Interviewer: How can an antibody satisfy a site that mixes acidic and basic side chains with an aromatic patch and a glycine-rich loop? The target is a lipocalin-like domain-containing protein from Prevotellaceae.

Target sequence: MKELLTYMLGAFSILCVLASCDLEHSDNGDLDGYWHVMRIDTLATGKSCDKSHERMYWAIQGKLLNLTGGNLRVFFYFTYEDNRLTVYNPVLDDRLKGDPVLTDEKGVEDYGISGQGEAFTIEQLSKKQMVLKGNMFRIRLKKQ

Starting antibody Fv: VH: QVQLQESGPGLVKPSGTLSLTCAVSGGSIRSFQEWTWVRQPPGRGLEWIGEIIVGVGTYYNPSLKSRVTISVDQSKSQFSLKLTSVTAADTAVYYCLRWNNYYDAWGQGTLVTVSS VL: DIQLTQSPSSLSASVGDRVTITCRASQSISSYLNWYQQKPGKAPKFLIFSASYLASGVPSRFSGGGSGTDFTLTISSLQPEDFATYYCQQFSSNPITFGQGTKVEIK

Predicted starting complex, target first:
Amino acid sequence: MKELLTYMLGAFSILCVLASCDLEHSDNGDLDGYWHVMRIDTLATGKSCDKSHERMYWAIQGKLLNLTGGNLRVFFYFTYEDNRLTVYNPVLDDRLKGDPVLTDEKGVEDYGISGQGEAFTIEQLSKKQMVLKGNMFRIRLKKQ
Amino acid sequence: QVQLQESGPGLVKPSGTLSLTCAVSGGSIRSFQEWTWVRQPPGRGLEWIGEIIVGVGTYYNPSLKSRVTISVDQSKSQFSLKLTSVTAADTAVYYCLRWNNYYDAWGQGTLVTVSS
Amino acid sequence: DIQLTQSPSSLSASVGDRVTITCRASQSISSYLNWYQQKPGKAPKFLIFSASYLASGVPSRFSGGGSGTDFTLTISSLQPEDFATYYCQQFSSNPITFGQGTKVEIK
């Protein structure tokens, strides 16, 4: 119930912002930016995947998270509160070409997200570093 | 539809500077978008020159990095390429592009010849 | 840098033939490989996203496959308008690189 209400409020906020004529302002502090995915650790196995040489990014501005690079172009709505980042309602970022099929679950797992929505614990957030712990993965990101 | 058009001198003297501008119409240049220059020597394949990620920074092909500058003017909906100290090896068709996990918009290309 | 090697460099085939072009990456690039078609005097045209996803408006006789280091572009029944040079392009890491091209000529 609470998560559903959060999704509805998040979606409404994005619509209001998108109607603005001005460049979007954000009060997300250090969260805003263009984040390079550096490493993804699988919690169950302890296996680490080095992503530092790949073109894999989280672009965060306003209430949108845009996943770029890899085999998908997708954005999520998000809420950011205390030490939690909740991503939800994925939408394909393909407004200029025909609609590519939303890939299977592997597509978003390349970015460190499990499933169609997820709440992360923010283990670290500074001007240049972010560490997120989700259900399956710990994600280490570096701001560009 | 977004359209890209290259412009600039078609002939450049050796050791000179190649300067091109790409005009973007049917859309705008926005933060976090990725805009690219690629070249193709006559009868040859494609070579990535570099990109600008608006509001973030630039990345260049290491083979060209010391000679290349890519810049953007959002208010004019333009981005530019400058390549210094050119030689005959820099003769090519130059394309400006939009990156969206693939190059989804291409300029028509402009031939730049480096010759005395 | 990730090198892409296409095979063959050129080929001739008859209308109706099945044509297969390969692209081999010097290291694993997962599925982060695109295909483009270039006709003489024109800019390249996007065909296939991420190894296998056919672009809108591209005829269904075109298909792609592969992952890791080995990729293919297949034209199931070659048509006269398919005369062109085909390029693979990786987007796994910078610098972005292209294959050297495969020229397809119709007999």

Designer: Each patch needs its own chemistry. All structures and outcomes here are computed, with nothing measured in a lab. Numbering runs sequentially along each chain, not by an antibody scheme.

Interviewer: What happens with the first step, light-chain Y32R?

Designer: Tyr32 rests against target Gly70 and Asn71 and hydrogen-bonds to Asp110. With arginine, predicted binding is far stronger, and this becomes the working design. In a shifted pose, arginine forms salt bridges with target Glu54 and Asp110, contacts Met56 and Gly70, and hydrogen-bonds to Asn71. Pairing with those acids probably outweighs repulsion from nearby target Lys51.

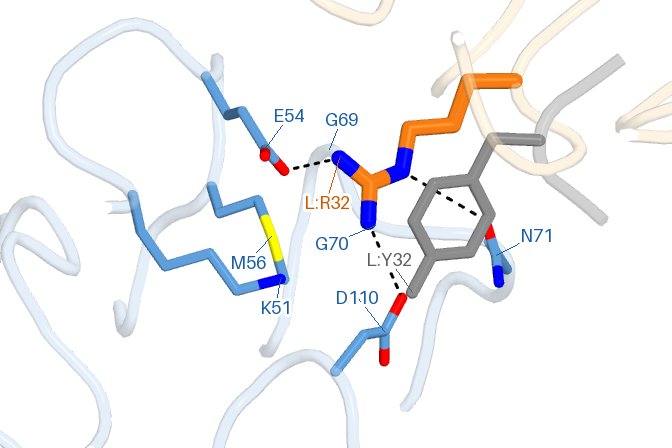
Light-chain Y32R, with the old side chain gray, the new one orange, and target residues including Glu54 and Asp110 blue. Only one of the repeated predictions is pictured each time, with dashes for its possible hydrogen bonds; a bond that most other predictions lack is treated as absent in the text.

Interviewer: And heavy-chain V56L?

Designer: Val56 sits against target Tyr34 and Gln144. Leucine ranks far worse, so valine stays. The complex cannot be placed reliably, which leaves crowding by the longer side chain as only a guess.

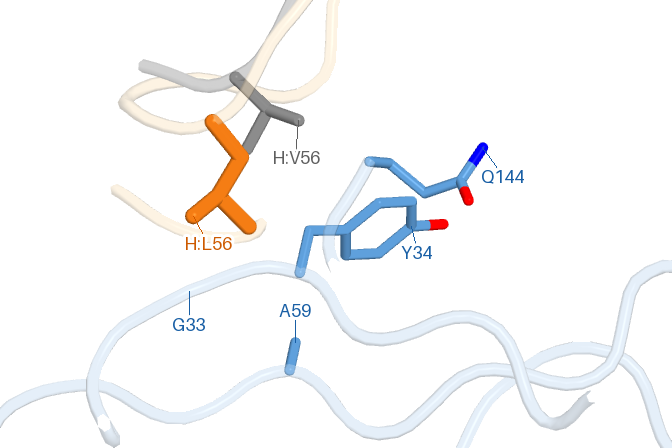
Heavy-chain V56L beside target Tyr34 and Gln144.

Interviewer: What about light-chain F91D?

Designer: Phe91 lies against target Gly69. Aspartate is expected to hurt greatly and is dropped. No dependable pose emerges to explain this, though burying a charge in place of a ring could be costly.

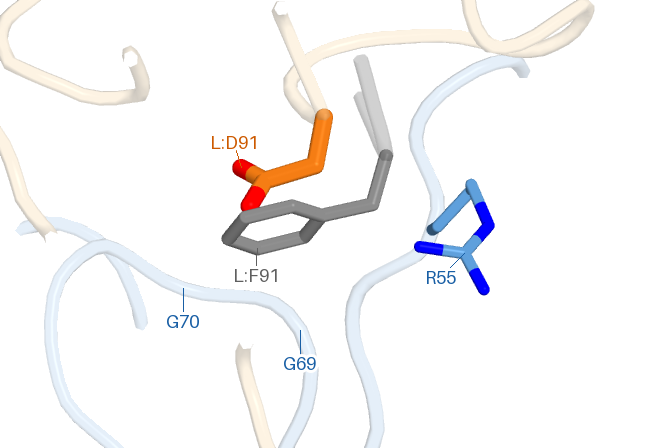
Light-chain F91D near target Arg55, Gly69 and Gly70.

Interviewer: How does light-chain R32L fare?

Designer: Arg32 pairs with target Glu54 and Asp110. Predicted affinity is lower with leucine, so arginine remains. Leucine touches target Gly70 and Asn71 in an altered pose, but nonpolar contact apparently cannot replace the salt bridges.

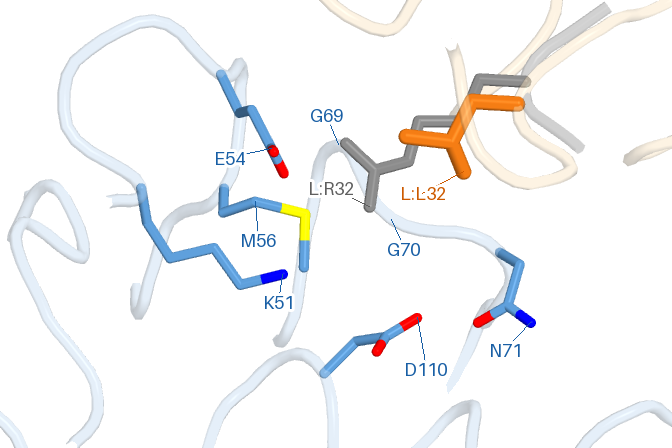
Light-chain R32L with target Glu54, Gly70, Asn71 and Asp110.

Interviewer: What does heavy-chain N100Y do?

Designer: Asn100 leans on target Arg73 and hydrogen-bonds to it. The substitution ranks about the same and is not kept. Tyrosine contacts target Arg73, Asp93 and Arg95, hydrogen-bonding to Asp93 instead, which may be an even trade.

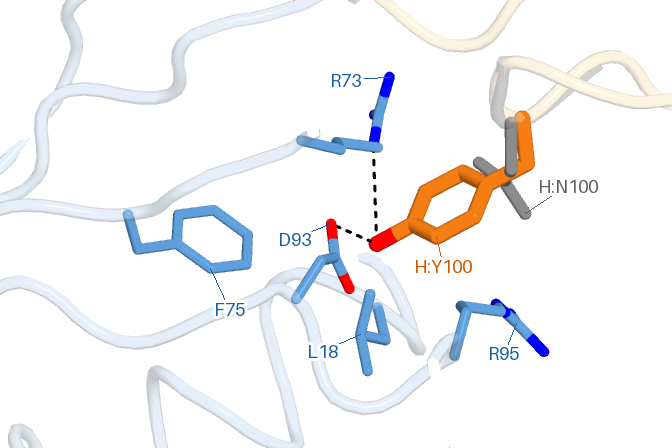
Heavy-chain N100Y among target Arg73, Asp93 and Arg95.

Interviewer: And light-chain R32S?

Designer: Besides the acids, Arg32 reaches target Met56, Gly70 and Asn71. Serine makes predicted binding much weaker and is set aside. The pose moves, and serine retains just a hydrogen bond to target Asn71, presumably lacking both the reach and the charge for the rest.

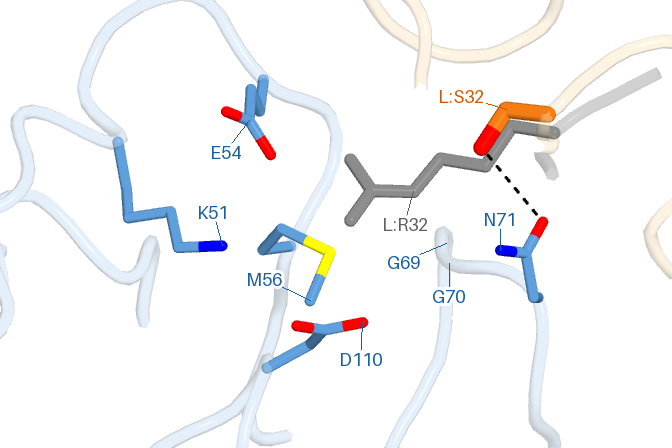
Light-chain R32S with target Glu54, Met56, Asn71 and Asp110.

Interviewer: On the other chain, what about heavy-chain F32N?

Designer: Phe32 covers target Gly33, Tyr34, Ala59 and Gln61. The asparagine version is less likely to bind, by the model, so phenylalanine stays. Asparagine touches target Tyr34 and hydrogen-bonds to Gln61, but that seems poor compensation for the ring's broad coverage.

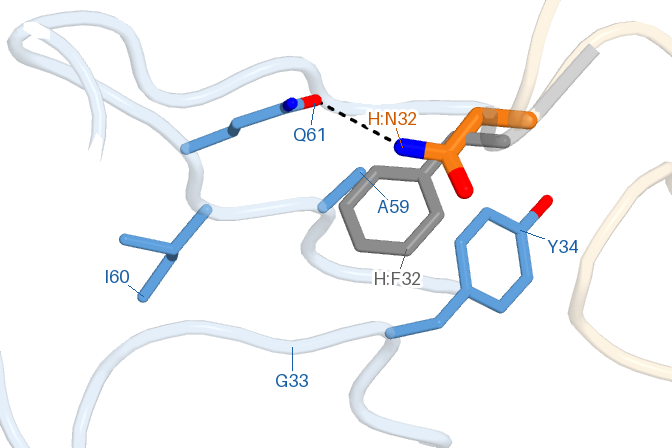
Heavy-chain F32N beside target Gly33, Tyr34, Ala59 and Gln61.

Interviewer: Where does light-chain R32P lead?

Designer: Arg32 links the target's acids with its Gly70 loop. Proline ranks far worse and is discarded. It makes no lasting target contact, the antibody shifts, and light-chain Ser50 and Tyr53 let go of target Asn71 and Leu72. Lost salt bridges probably matter, and proline may also distort its own loop.

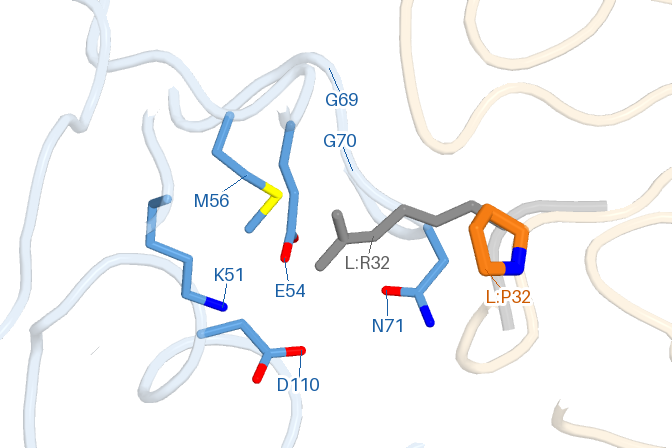
Light-chain R32P near target Glu54, Gly70, Asn71 and Asp110.

Interviewer: How about heavy-chain E34Y?

Designer: Glu34 forms a salt bridge with target Arg55 and a hydrogen bond with target Tyr34. Predicted affinity is much lower after this substitution, so glutamate remains. The new ring contacts and hydrogen-bonds to target Tyr34, but the pose changes and the salt bridge is gone, suggesting that the charge matters.

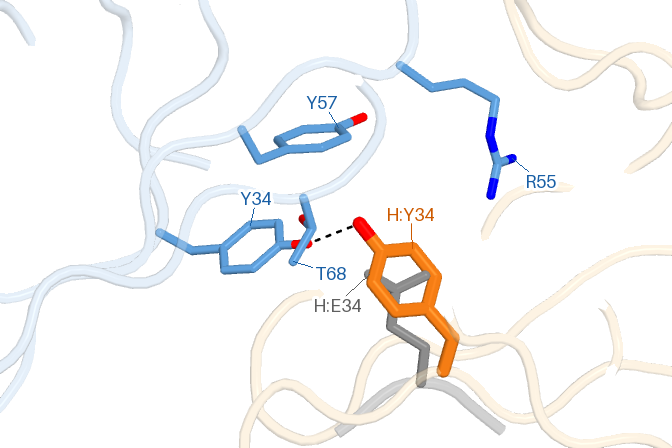
Heavy-chain E34Y with target Tyr34 and Arg55.

Interviewer: What comes of heavy-chain F32S?

Designer: This replaces the ring lying across target Gly33, Tyr34, Ala59 and Gln61. It is expected to hurt badly and is not adopted. Serine only grazes target Tyr34 in a displaced pose, and is probably too small to cover the patch.

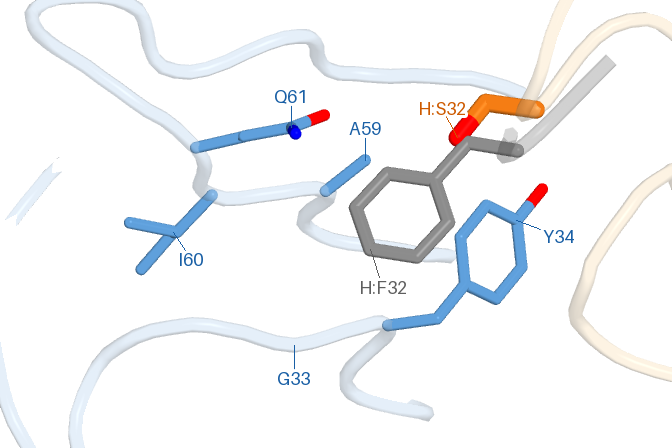
Heavy-chain F32S near target Gly33, Tyr34, Ala59 and Gln61.

Interviewer: And heavy-chain S31R?

Designer: Ser31 just brushes target Gln61. Predicted binding is stronger with arginine, which joins light-chain Arg32 in the working design. It forms a salt bridge with target Asp32, so the gain plausibly comes from a nearly idle position reaching an opposite charge.

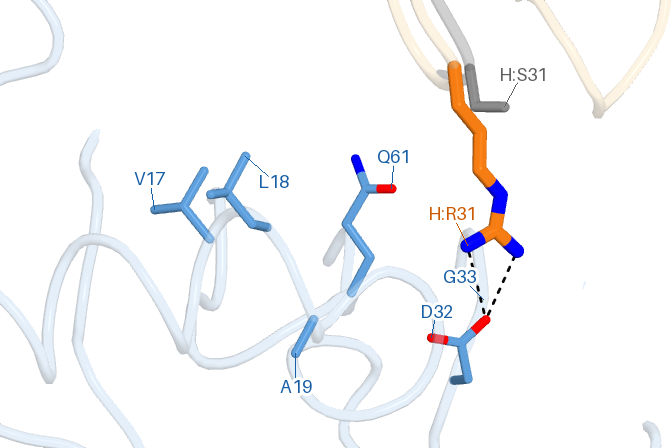
Heavy-chain S31R beside target Asp32 and Gln61.

Interviewer: What happens with heavy-chain N100D?

Designer: Asn100 still hydrogen-bonds to target Arg73. Predicted affinity is essentially unchanged, and asparagine stays. Aspartate makes salt bridges with target Arg73 and Arg95, so the contacts alone do not explain the tie. The cost of stripping water from the charges may cancel their attraction.

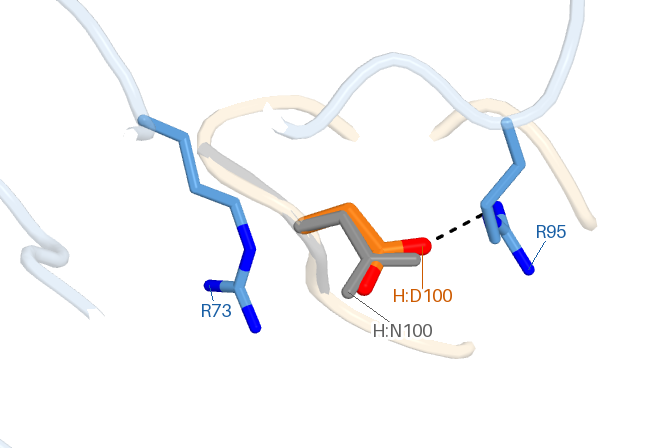
Heavy-chain N100D with target Arg73 and Arg95.

Interviewer: How does heavy-chain F32L fare?

Designer: Phe32 again spans target Gly33, Tyr34, Ala59 and Gln61. By the model, the leucine version is far less likely to bind, and it is dropped. Leucine keeps target Tyr34 and Gln61 but misses the others, while heavy-chain Arg31 trades its salt bridge with target Asp32 for a hydrogen bond to Gln61. The ring's size and shape seem to matter beyond its hydrophobicity.

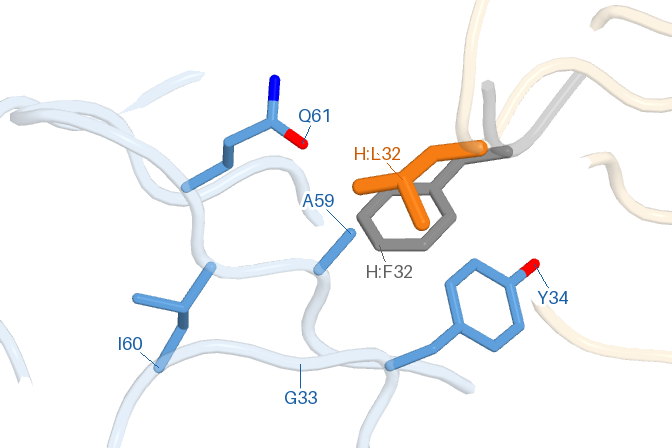
Heavy-chain F32L among target Gly33, Tyr34, Ala59 and Gln61.

Interviewer: And light-chain R32H?

Designer: Arg32 bridges target Glu54 and Asp110 while lying along Met56, Gly70 and Asn71. Histidine ranks worse, so arginine is retained. Histidine only skims target Met56, Gly69, Gly70 and Asn71. Shorter and mostly neutral, it probably cannot engage the acids.

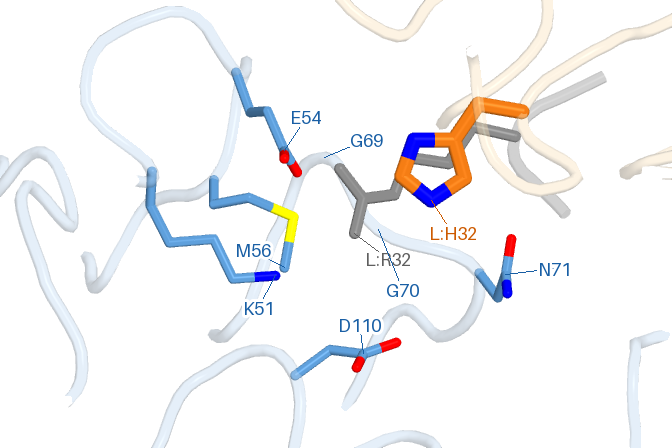
Light-chain R32H with target Glu54, Met56, Asn71 and Asp110.

Interviewer: Which design is best overall?

Designer: The one carrying light-chain Y32R and heavy-chain S31R. It ranks far better than the start, and its interface is predicted with confidence.

Final sequence: VH: QVQLQESGPGLVKPSGTLSLTCAVSGGSIRRFQEWTWVRQPPGRGLEWIGEIIVGVGTYYNPSLKSRVTISVDQSKSQFSLKLTSVTAADTAVYYCLRWNNYYDAWGQGTLVTVSS VL: DIQLTQSPSSLSASVGDRVTITCRASQSISSRLNWYQQKPGKAPKFLIFSASYLASGVPSRFSGGGSGTDFTLTISSLQPEDFATYYCQQFSSNPITFGQGTKVEIK

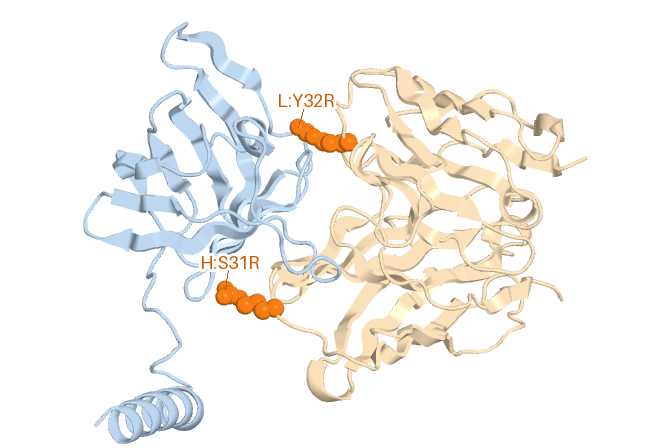
The whole final complex, with the target pale blue, the binder pale orange, and side chains that differ from the start as orange spheres.

Interviewer: So what does this target want from a binder?

Designer: The predictions favor long, positive side chains facing its acids: arginine at light-chain 32 for target Glu54 and Asp110, and at heavy-chain 31 for target Asp32. They favor an acid at heavy-chain 34, which joins heavy-chain Glu51 in pairing with target Arg55, and phenylalanine at heavy-chain 32 over the patch around target Tyr34. Heavy-chain Val56 and light-chain Phe91 are worth keeping, though each is compared with only one alternative. Heavy-chain 100 accepts tyrosine or aspartate without gain, so extra contacts need not raise predicted affinity.

The changes to avoid are shorter, neutral residues at light-chain 32, smaller nonaromatic ones at heavy-chain 32, tyrosine at heavy-chain 34, leucine at heavy-chain 56 and aspartate at light-chain 91.